# Replacements in a nanobody designed against a Laribacter DUF2442 protein

The starting design is a 126-residue nanobody modelled against a DUF2442 domain-containing protein from Laribacter. Every structure and binding effect described here is a computational prediction, with nothing measured. Numbering runs sequentially along each chain.

Target sequence: MTARLTQVLPLHGQRMIVGFDNGISATLWLSRVTAGMQEDFSALADPALFRSATVSDNQVVWSNGLKLSGEQLYAHARGQH

Starting design: DVQLVESGGGLVQAGGSLRLSCAASGFTFSKYEMYWGRQAPGKGREWVSGIDPKSKYPAYASSVKGRFTISRDNAKNTLYLQMNNLKPEDTALYYCVKLESNEEDEDPDLLQKAYWGQGTQVTVSS

Backbone model:
């Protein structure tokens, strides 16, 4: 995977649009992206916290320190059904 | 046919304000989340703001948060972007955007086709 995150736009309902430097964008559900992860993302049920999402170092980062890698997000955007 | 027609762009000095409008037709506007995107010269397109059908949950890119306000008028099928405290880096062609699917789709996290309007030019001089 060679594409890197350039943008995140947090939406209501635990969704977000992610954009990558190859021009791909996708709408992702937090629950689908975090399925099977050991980390607890339940704090993001707070809409204000969820909306704090930014892109840093090919990651989506929330103000409480939770993060998701651009590589996993890209894999979900391209390989998910 | 989906049509998205943007207006309200122009030349403005840094610190100024503009209000963009988007007239939408060809779909049930009130059922769809609507978005603003932009493309600066020589750069890729970026998402600027989005708003749900009922205007409860506006969303903003970090670069514009606190300066731009998205709104919609479902009775007029019109999307708006109030841009305040404009900066030269806001110079771009601004697009009204509709995704092909709506909130009611069961699996919306796949890559989706988007309809982008023709755009309205915003130029911010220093």
């Amino acid at each position: 995977m060679t594409a890197r995150l350039t943008q995140v736009l947090p939406l209501h309902g635990q969704r977000m649009i992610v954009g990558f430097d190859n021009g791909i964008s996708a709408t992702l559900w937090l629950s689908r992206v975090t399925a099977g992860m050991q980390e607890d993302f339940s704090a993001l049920a707070d809409p204000a916290l969820f909306r704090s999402a930014t892109v840093s170092d090919n990651q989506v980062v929330w103000s409480n320190g939770l993060k998701l890698s651009g590589e996993q997000l890209y894999a979900h955007a391209r390989g998910q059904h | 046919d989906v049509q998205l027609v943007e207006s309200g762009g122009g030349l403005v000095q840094a610190g100024g304000s503009l209000r963009l409008s988007c007239a939408a037709s060809g779909f049930t506007f009130s059922k769809y989340e609507m978005y603003w995107g932009r493309q600066a010269p020589g750069k890729g397109r970026e998402w600027v703001s989005g708003i749900d059908p009922k205007s409860k949950y506006p969303a903003y890119a970090s670069s514009v948060k606190g300066r731009f306000t998205i709104s919609r008028d479902n009775a007029k099928n019109t999307l708006y972007l109030q841009m305040n405290n404009l900066k030269p880096e806001d110079t771009a062609l601004y697009y009204c955007v509709k995704l092909e699917s709506n909130e009611e789709d069961e699996d919306p996290d796949l890559l989706q086709k988007a309809y982008w309007g023709q755009g309205t030019q915003v130029t911010v001089s220093s």

The binder sits across the target's β-strands. In CDR1, Glu33 forms a salt bridge with target Arg15, and Tyr35 rests on target Ile17. Framework Trp47 lies against target Gln7, Ile17 and Ser25, hydrogen bonding to Gln7 and Ser25. In CDR2, Tyr57 meets target His12 and Ala59 meets target Leu9. In CDR3, Asp107 pairs with target Arg32, Pro108 leans on target Trp29, and Asp109 contacts target Leu28 and Gln80.

## 1. Pro58 to Leu, Glu103 to Gln

This change is predicted to be about neutral for binding. Neither position, in CDR2 and CDR3 respectively, holds a steady target contact before or after. The salt bridge from binder Asp107 to target Arg32 disappears at no evident cost. The starting design remains the running best.

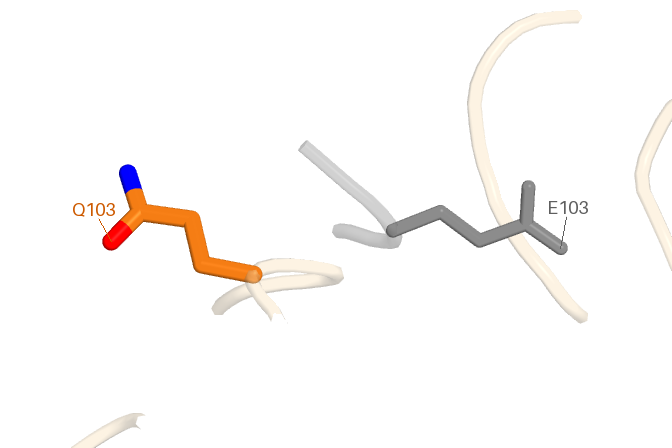
Glu103 to Gln, with the old side chain gray, the new one orange and no target residue (blue in the close-ups) near enough to draw. Here and below, any dashes link polar atoms that lie close in one sampled model; the text follows the consensus of the predictions, so the two can differ.

## 2. Asp107 to Val, Pro108 to Thr

The mutant is expected to associate with the target far more readily than the running best. The pose shifts. Binder residue 107 trades its salt bridge with target Arg32 for a main-chain hydrogen bond with target Thr27. Residue 108 leaves target Trp29 and grazes Ser25, Ala26 and Ala77.

Binder Asp105 takes over the salt bridge, Glu104 bonds through its backbone to target Trp29, and Asp109 pairs backbones with target Ser25. CDR3 thus appears to run alongside a target strand. Valine and threonine both suit extended chains, and removing proline frees a backbone NH, but their contributions are not separated. This mutant becomes the running best.

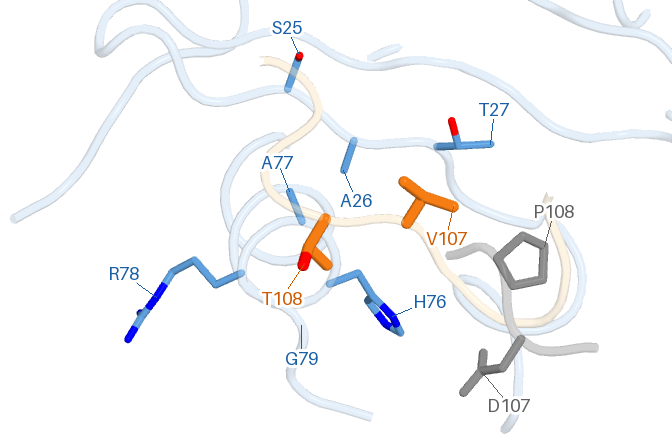
Asp107 to Val and Pro108 to Thr near target Ser25, Ala26, Thr27 and Ala77.

## 3. Glu104 to Leu

This mutant should bind about as well as the running best. The CDR3 residue keeps its backbone hydrogen bond to target Trp29, and leucine adds nonpolar contact with that tryptophan. The extra packing brings no clear gain, and the replacement is dropped.

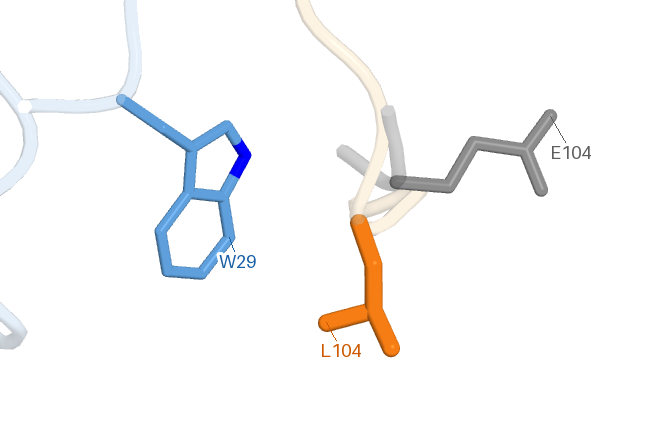
Glu104 to Leu beside target Trp29.

## 4. Gly50 to Glu, Glu106 to Ile, Asp109 to Glu

The predicted interaction suffers greatly. In the running best, CDR2 Gly50 just reaches target Leu9, Glu106 brushes target Thr27 and Arg32, and Asp109 pairs with target Ser25. The mutant cannot be placed reliably, so its contacts are unknown. A charged side chain may fit poorly beside Leu9, but any of the replacements could be responsible. None is kept.

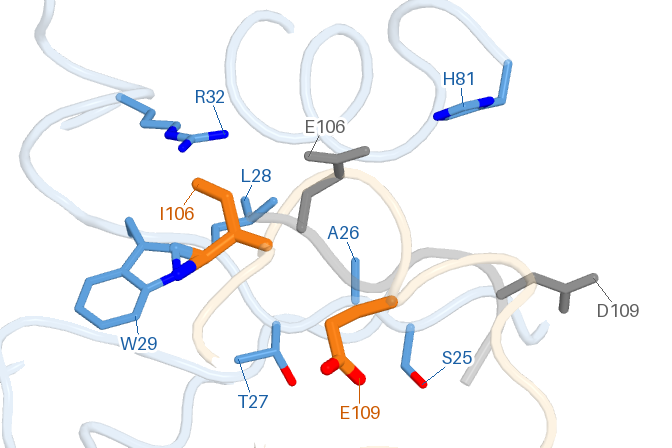
Glu106 to Ile and Asp109 to Glu near target Ser25, Thr27 and Arg32.

## 5. Tyr35 to Pro

According to the structural model, this replacement decreases binding. The CDR1 tyrosine covers target Leu9 and Ile17, which proline hardly reaches. Binder Glu33 and Pro53 gain contacts around target Leu11 and His12, but Tyr57 leaves His12, and Glu104 and Asp109 lose their backbone bonds to the target. Proline probably covers this hydrophobic patch poorly and may distort the binder's own strand. Tyr35 stays.

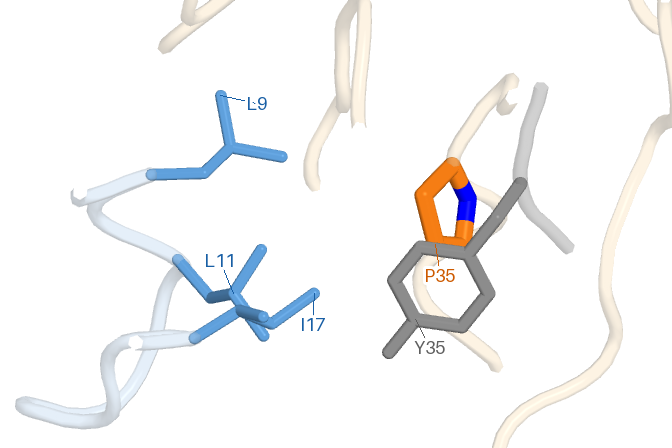
Tyr35 to Pro beside target Leu9, Leu11 and Ile17.

## 6. Asp105 to Glu, Val107 to Ala, Asp109 to Asn

These replacements leave the binder about as sticky toward the target as before, in the model. Glu105 makes no steady contact in place of the salt bridge to target Arg32. Ala107 and Asn109 only skim the surface, losing the main-chain bonds to target Thr27 and Ser25. Binder Glu104 also loses its bond to target Trp29, while Leu111 gains contact with Ser25. The contacts do not explain why so many losses cost so little. The running best is unchanged.

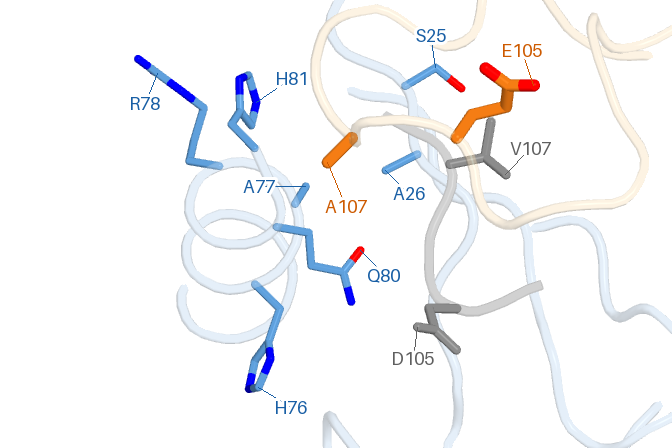
Val107 to Ala and Asp105 to Glu, with target Ser25, Ala26, Ala77 and Gln80.

## 7. Asp109 to Asn

On its own, this change is predicted to help binding. Asparagine keeps the main-chain bond to target Ser25 and has nearly the shape of aspartate without its charge. Binder Leu111 now meets Ser25, and Tyr57 meets target Leu11 and Arg51. A neutral amide may be easier to shield from water at the strand edge. Asn109 is carried into the new running best.

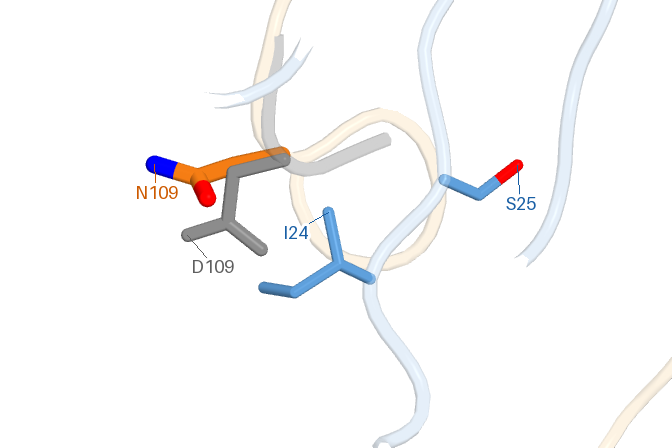
Asp109 to Asn beside target Ile24 and Ser25.

## 8. Glu33 to Gln

The mutant is expected to associate far less readily than the running best. The CDR1 salt bridge to target Arg15 becomes an ordinary hydrogen bond. Binder Tyr57 also loses target Leu11 and Arg51, and Asp105 loses its pairing with target Arg32. Because glutamine is close to glutamate in size, the missing charge is the likely cause. Glu33 stays.

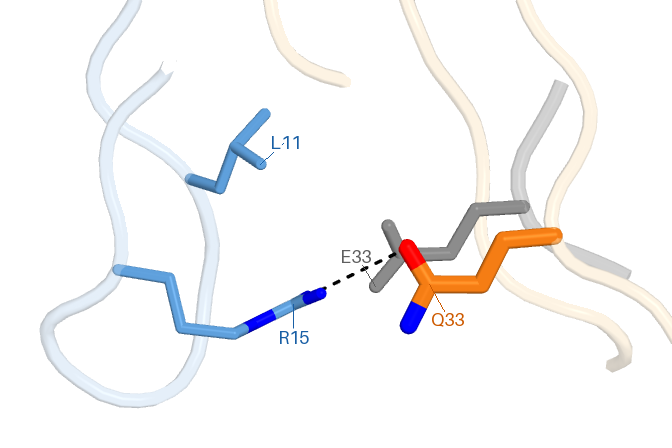
Glu33 to Gln near target Leu11 and Arg15.

## 9. Glu103 to Gly, Glu104 to Gly, Asp105 to Glu

This mutant should bind more tightly than the running best. Residue 103, previously without steady contact, now grazes target Arg15 and Trp29, and residue 104 still just touches Trp29. Glu105 gives up the salt bridge to target Arg32 for light contact with Thr27 and Trp29. Binder Leu111 leaves target Ser25.

These contacts do not account for the gain. The glycines may let CDR3 bend more easily or relieve repulsion within an acidic stretch, though no replacement is isolated. All three enter the new running best.

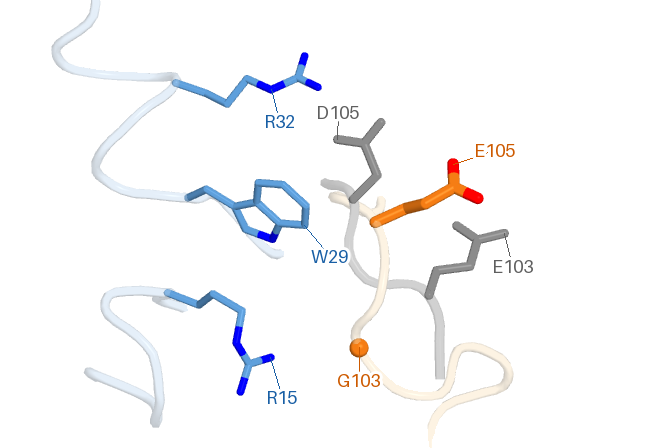
Glu103 to Gly and Asp105 to Glu near target Arg15, Trp29 and Arg32.

## 10. Leu99 to Phe, Thr108 to Ala

The computed interaction suffers. At the base of CDR3, Phe99 reaches target Ile17, where leucine has no steady contact. Ala108, like threonine, only brushes target Ser25, Ala26 and Ala77. The ring may crowd its neighbours, or alanine may support an extended chain less well. Both replacements are dropped.

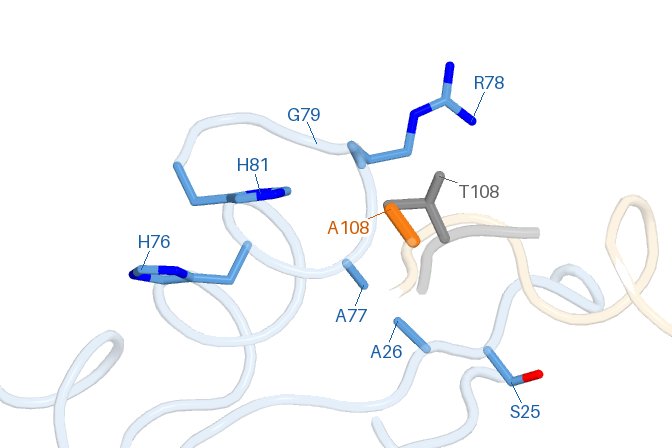
Thr108 to Ala near target Ser25, Ala26, His76 and Ala77.

## 11. Lys31 to Ser

The structural model suggests that this replacement leaves binding essentially unaffected. Neither side chain at this CDR1 position steadily touches the target, which probably explains the tolerance. Binder Leu111 regains target Ser25 without clear benefit. Lys31 stays.

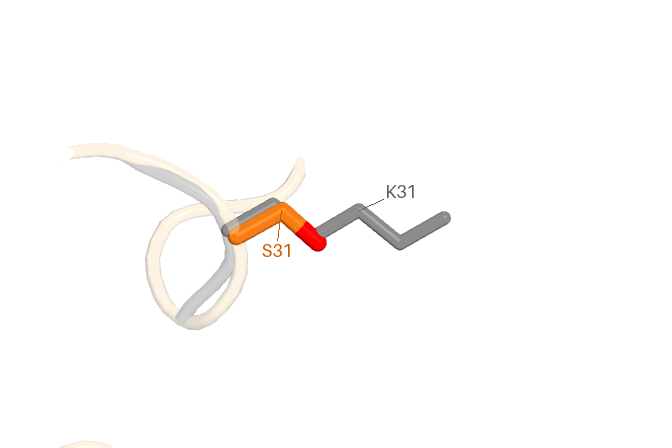
Lys31 to Ser, with no target residue close enough to draw.

## 12. Asn102 to Pro

This replacement renders the modelled binder less sticky toward the target. Position 102 in CDR3 has no steady target contact either way, and binder Gly104 and Glu105 actually gain backbone bonds to target Trp29 and Thr27, respectively. The contacts leave the decline unexplained, although proline may restrict the loop unfavorably. Asn102 stays.

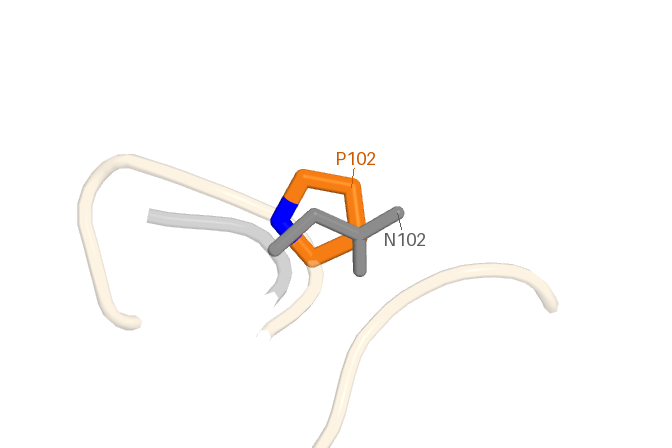
Asn102 to Pro, with no target residue in range.

## 13. Tyr57 to Phe, Leu110 to Asn

This change is predicted to hurt binding severely. Phe57 in CDR2 keeps target His12 and adds Leu11 and Arg51. In CDR3, Leu110 lies across target Ile17, Ser25, Ala26 and Thr27 and pairs backbones with Ser25, whereas Asn110 holds none of these contacts. Binder Glu106 loses its packing on target Thr27 and Leu28 and its bond to Trp29, although Glu105 picks up Leu28 and Arg32. Losing the nonpolar leucine is the likelier cause, but it is not tested alone. Neither replacement is kept.

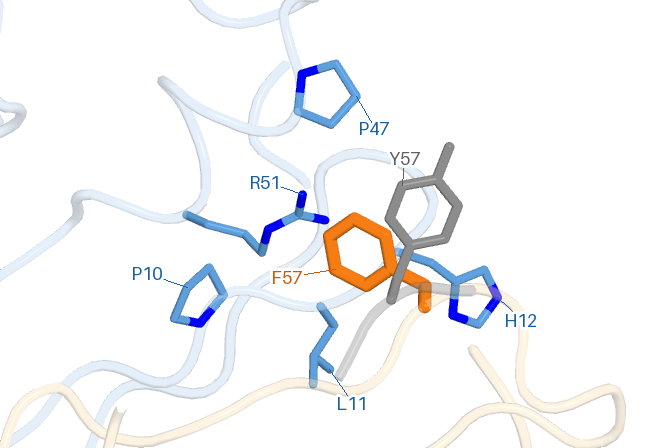
Tyr57 to Phe near target Leu11, His12 and Arg51.

## 14. Gly103 to Ser, Glu106 to Ile, Val107 to Ile

The mutant is expected to associate much less readily than the running best. Glu106 lies along target Thr27, Leu28, Trp29 and Arg32 and hydrogen bonds to the Trp29 backbone, but Ile106 keeps only Leu28. Ile107 loses valine's backbone bonds to target Thr27, and Ser103 just touches Trp29. Binder Asn109 also loses its bond to target Ser25. The strand pairing seems to loosen, with no single replacement clearly responsible. The running best is retained.

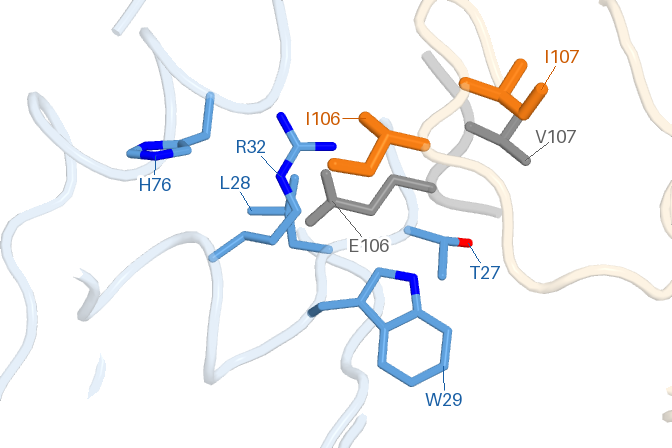
Glu106 to Ile and Val107 to Ile near target Thr27, Leu28, Trp29 and Arg32.

## 15. Pro58 to Ile, Gly103 to Pro

This mutant should bind far less tightly than the running best. Residue 58 loses its light contact with target Arg51, and residue 103 no longer reaches target Arg15 or Trp29. Framework Lys65 loses a hydrogen bond to the Arg51 backbone, and binder Glu106 slips off target Thr27 and Leu28. Proline may forbid a bend that glycine allows, though Ile58 could also contribute. Both are dropped.

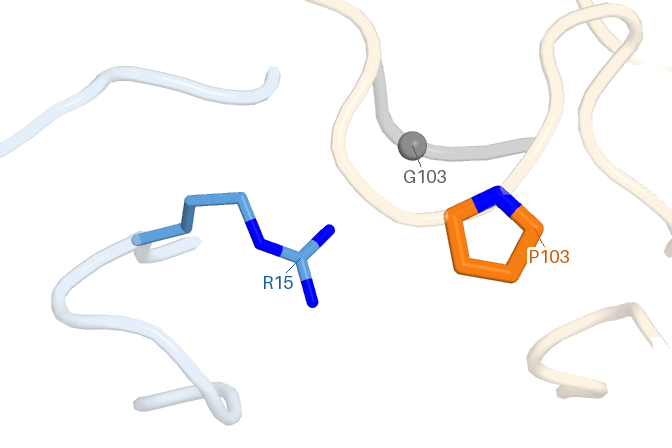
Gly103 to Pro near target Arg15.

## 16. Glu106 to Ile

The predicted interaction suffers greatly from this single replacement. Of glutamate's contacts along target Thr27 to Arg32, isoleucine keeps only Arg32, and its side chain cannot hydrogen bond to the Trp29 backbone. Binder Val107 loses one bond to target Thr27, Leu110 leaves that residue, and Lys65 releases target Arg51. A long polar side chain seems to hold this stretch in place, so Ile106 may also explain much of the decline in mutants 4 and 14. Glu106 stays.

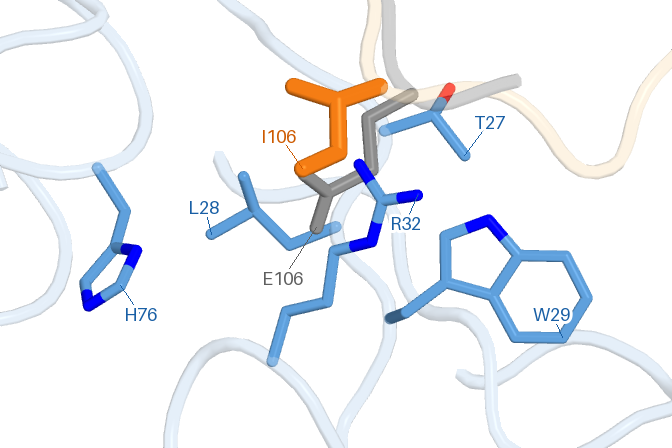
Glu106 to Ile beside target Thr27, Leu28, Trp29 and Arg32.

## 17. Tyr35 to Pro, Glu106 to Ser

According to the structural model, these replacements sharply decrease binding. The pose shifts, although Pro35 still contacts target Ile17. Ser106 exchanges glutamate's broad contacts for a main-chain bond with target Thr27, while binder Val107 loses its bonds there and Lys65 loses target Arg51. Binder Glu33 and Asp52 gain contacts around target Leu11 and His12. Serine is probably too short to stand in for glutamate, but Pro35 is already unfavorable alone. Neither is kept.

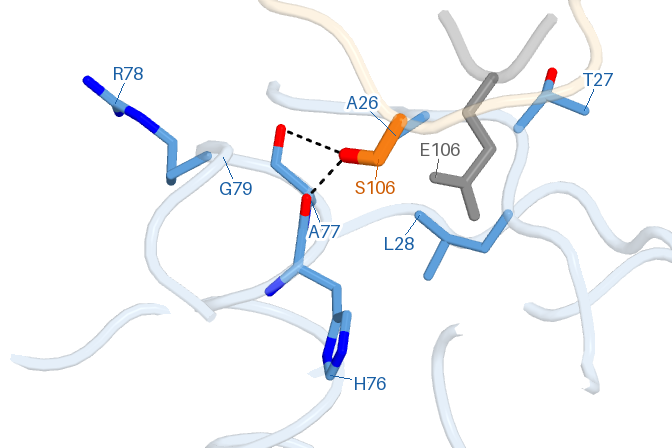
Glu106 to Ser near target Ala26, Thr27 and Leu28.

## The overall best design

Mutant 9 is the overall best, with a confidently modelled interface and far stronger predicted binding than the start. It carries Glu103 to Gly, Glu104 to Gly, Asp105 to Glu, Asp107 to Val, Pro108 to Thr and Asp109 to Asn, all in CDR3.

Final design: DVQLVESGGGLVQAGGSLRLSCAASGFTFSKYEMYWGRQAPGKGREWVSGIDPKSKYPAYASSVKGRFTISRDNAKNTLYLQMNNLKPEDTALYYCVKLESNGGEEVTNLLQKAYWGQGTQVTVSS

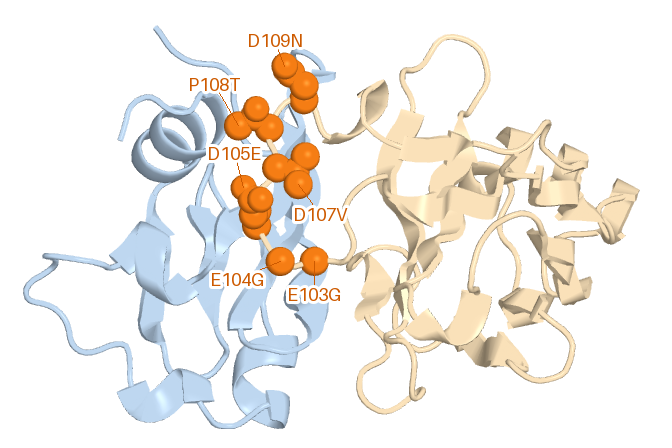
The final complex, with the target pale blue, the binder pale orange and side chains that differ from the start as orange spheres.

## What this target wants from a binder

The predictions favor a CDR3 that pairs with the target strand at Ser25 to Thr27, through the backbones of binder Val107, Asn109 and Leu110. They support Val107 and Thr108 as a pair, a neutral amide at 109 and, less directly, a nonpolar side chain at 110. Gly103, Gly104 and Glu105 are favored as a group.

Two binder glutamates stand out: Glu33 pairs with target Arg15, and Glu106 reaches the backbone of target Trp29. The aromatic Tyr35 covers target Ile17. Binder Trp47 on target Leu9 and Ile17, Tyr57 on target His12 and Lys65 at target Arg51 complete the interface, though none is varied alone.

The predictions disfavor removing the charge at binder position 33, placing isoleucine at 106, and putting proline at 35, 102 or possibly 103. Extra hydrophobic contact, as with binder Leu104, does not by itself improve predicted binding.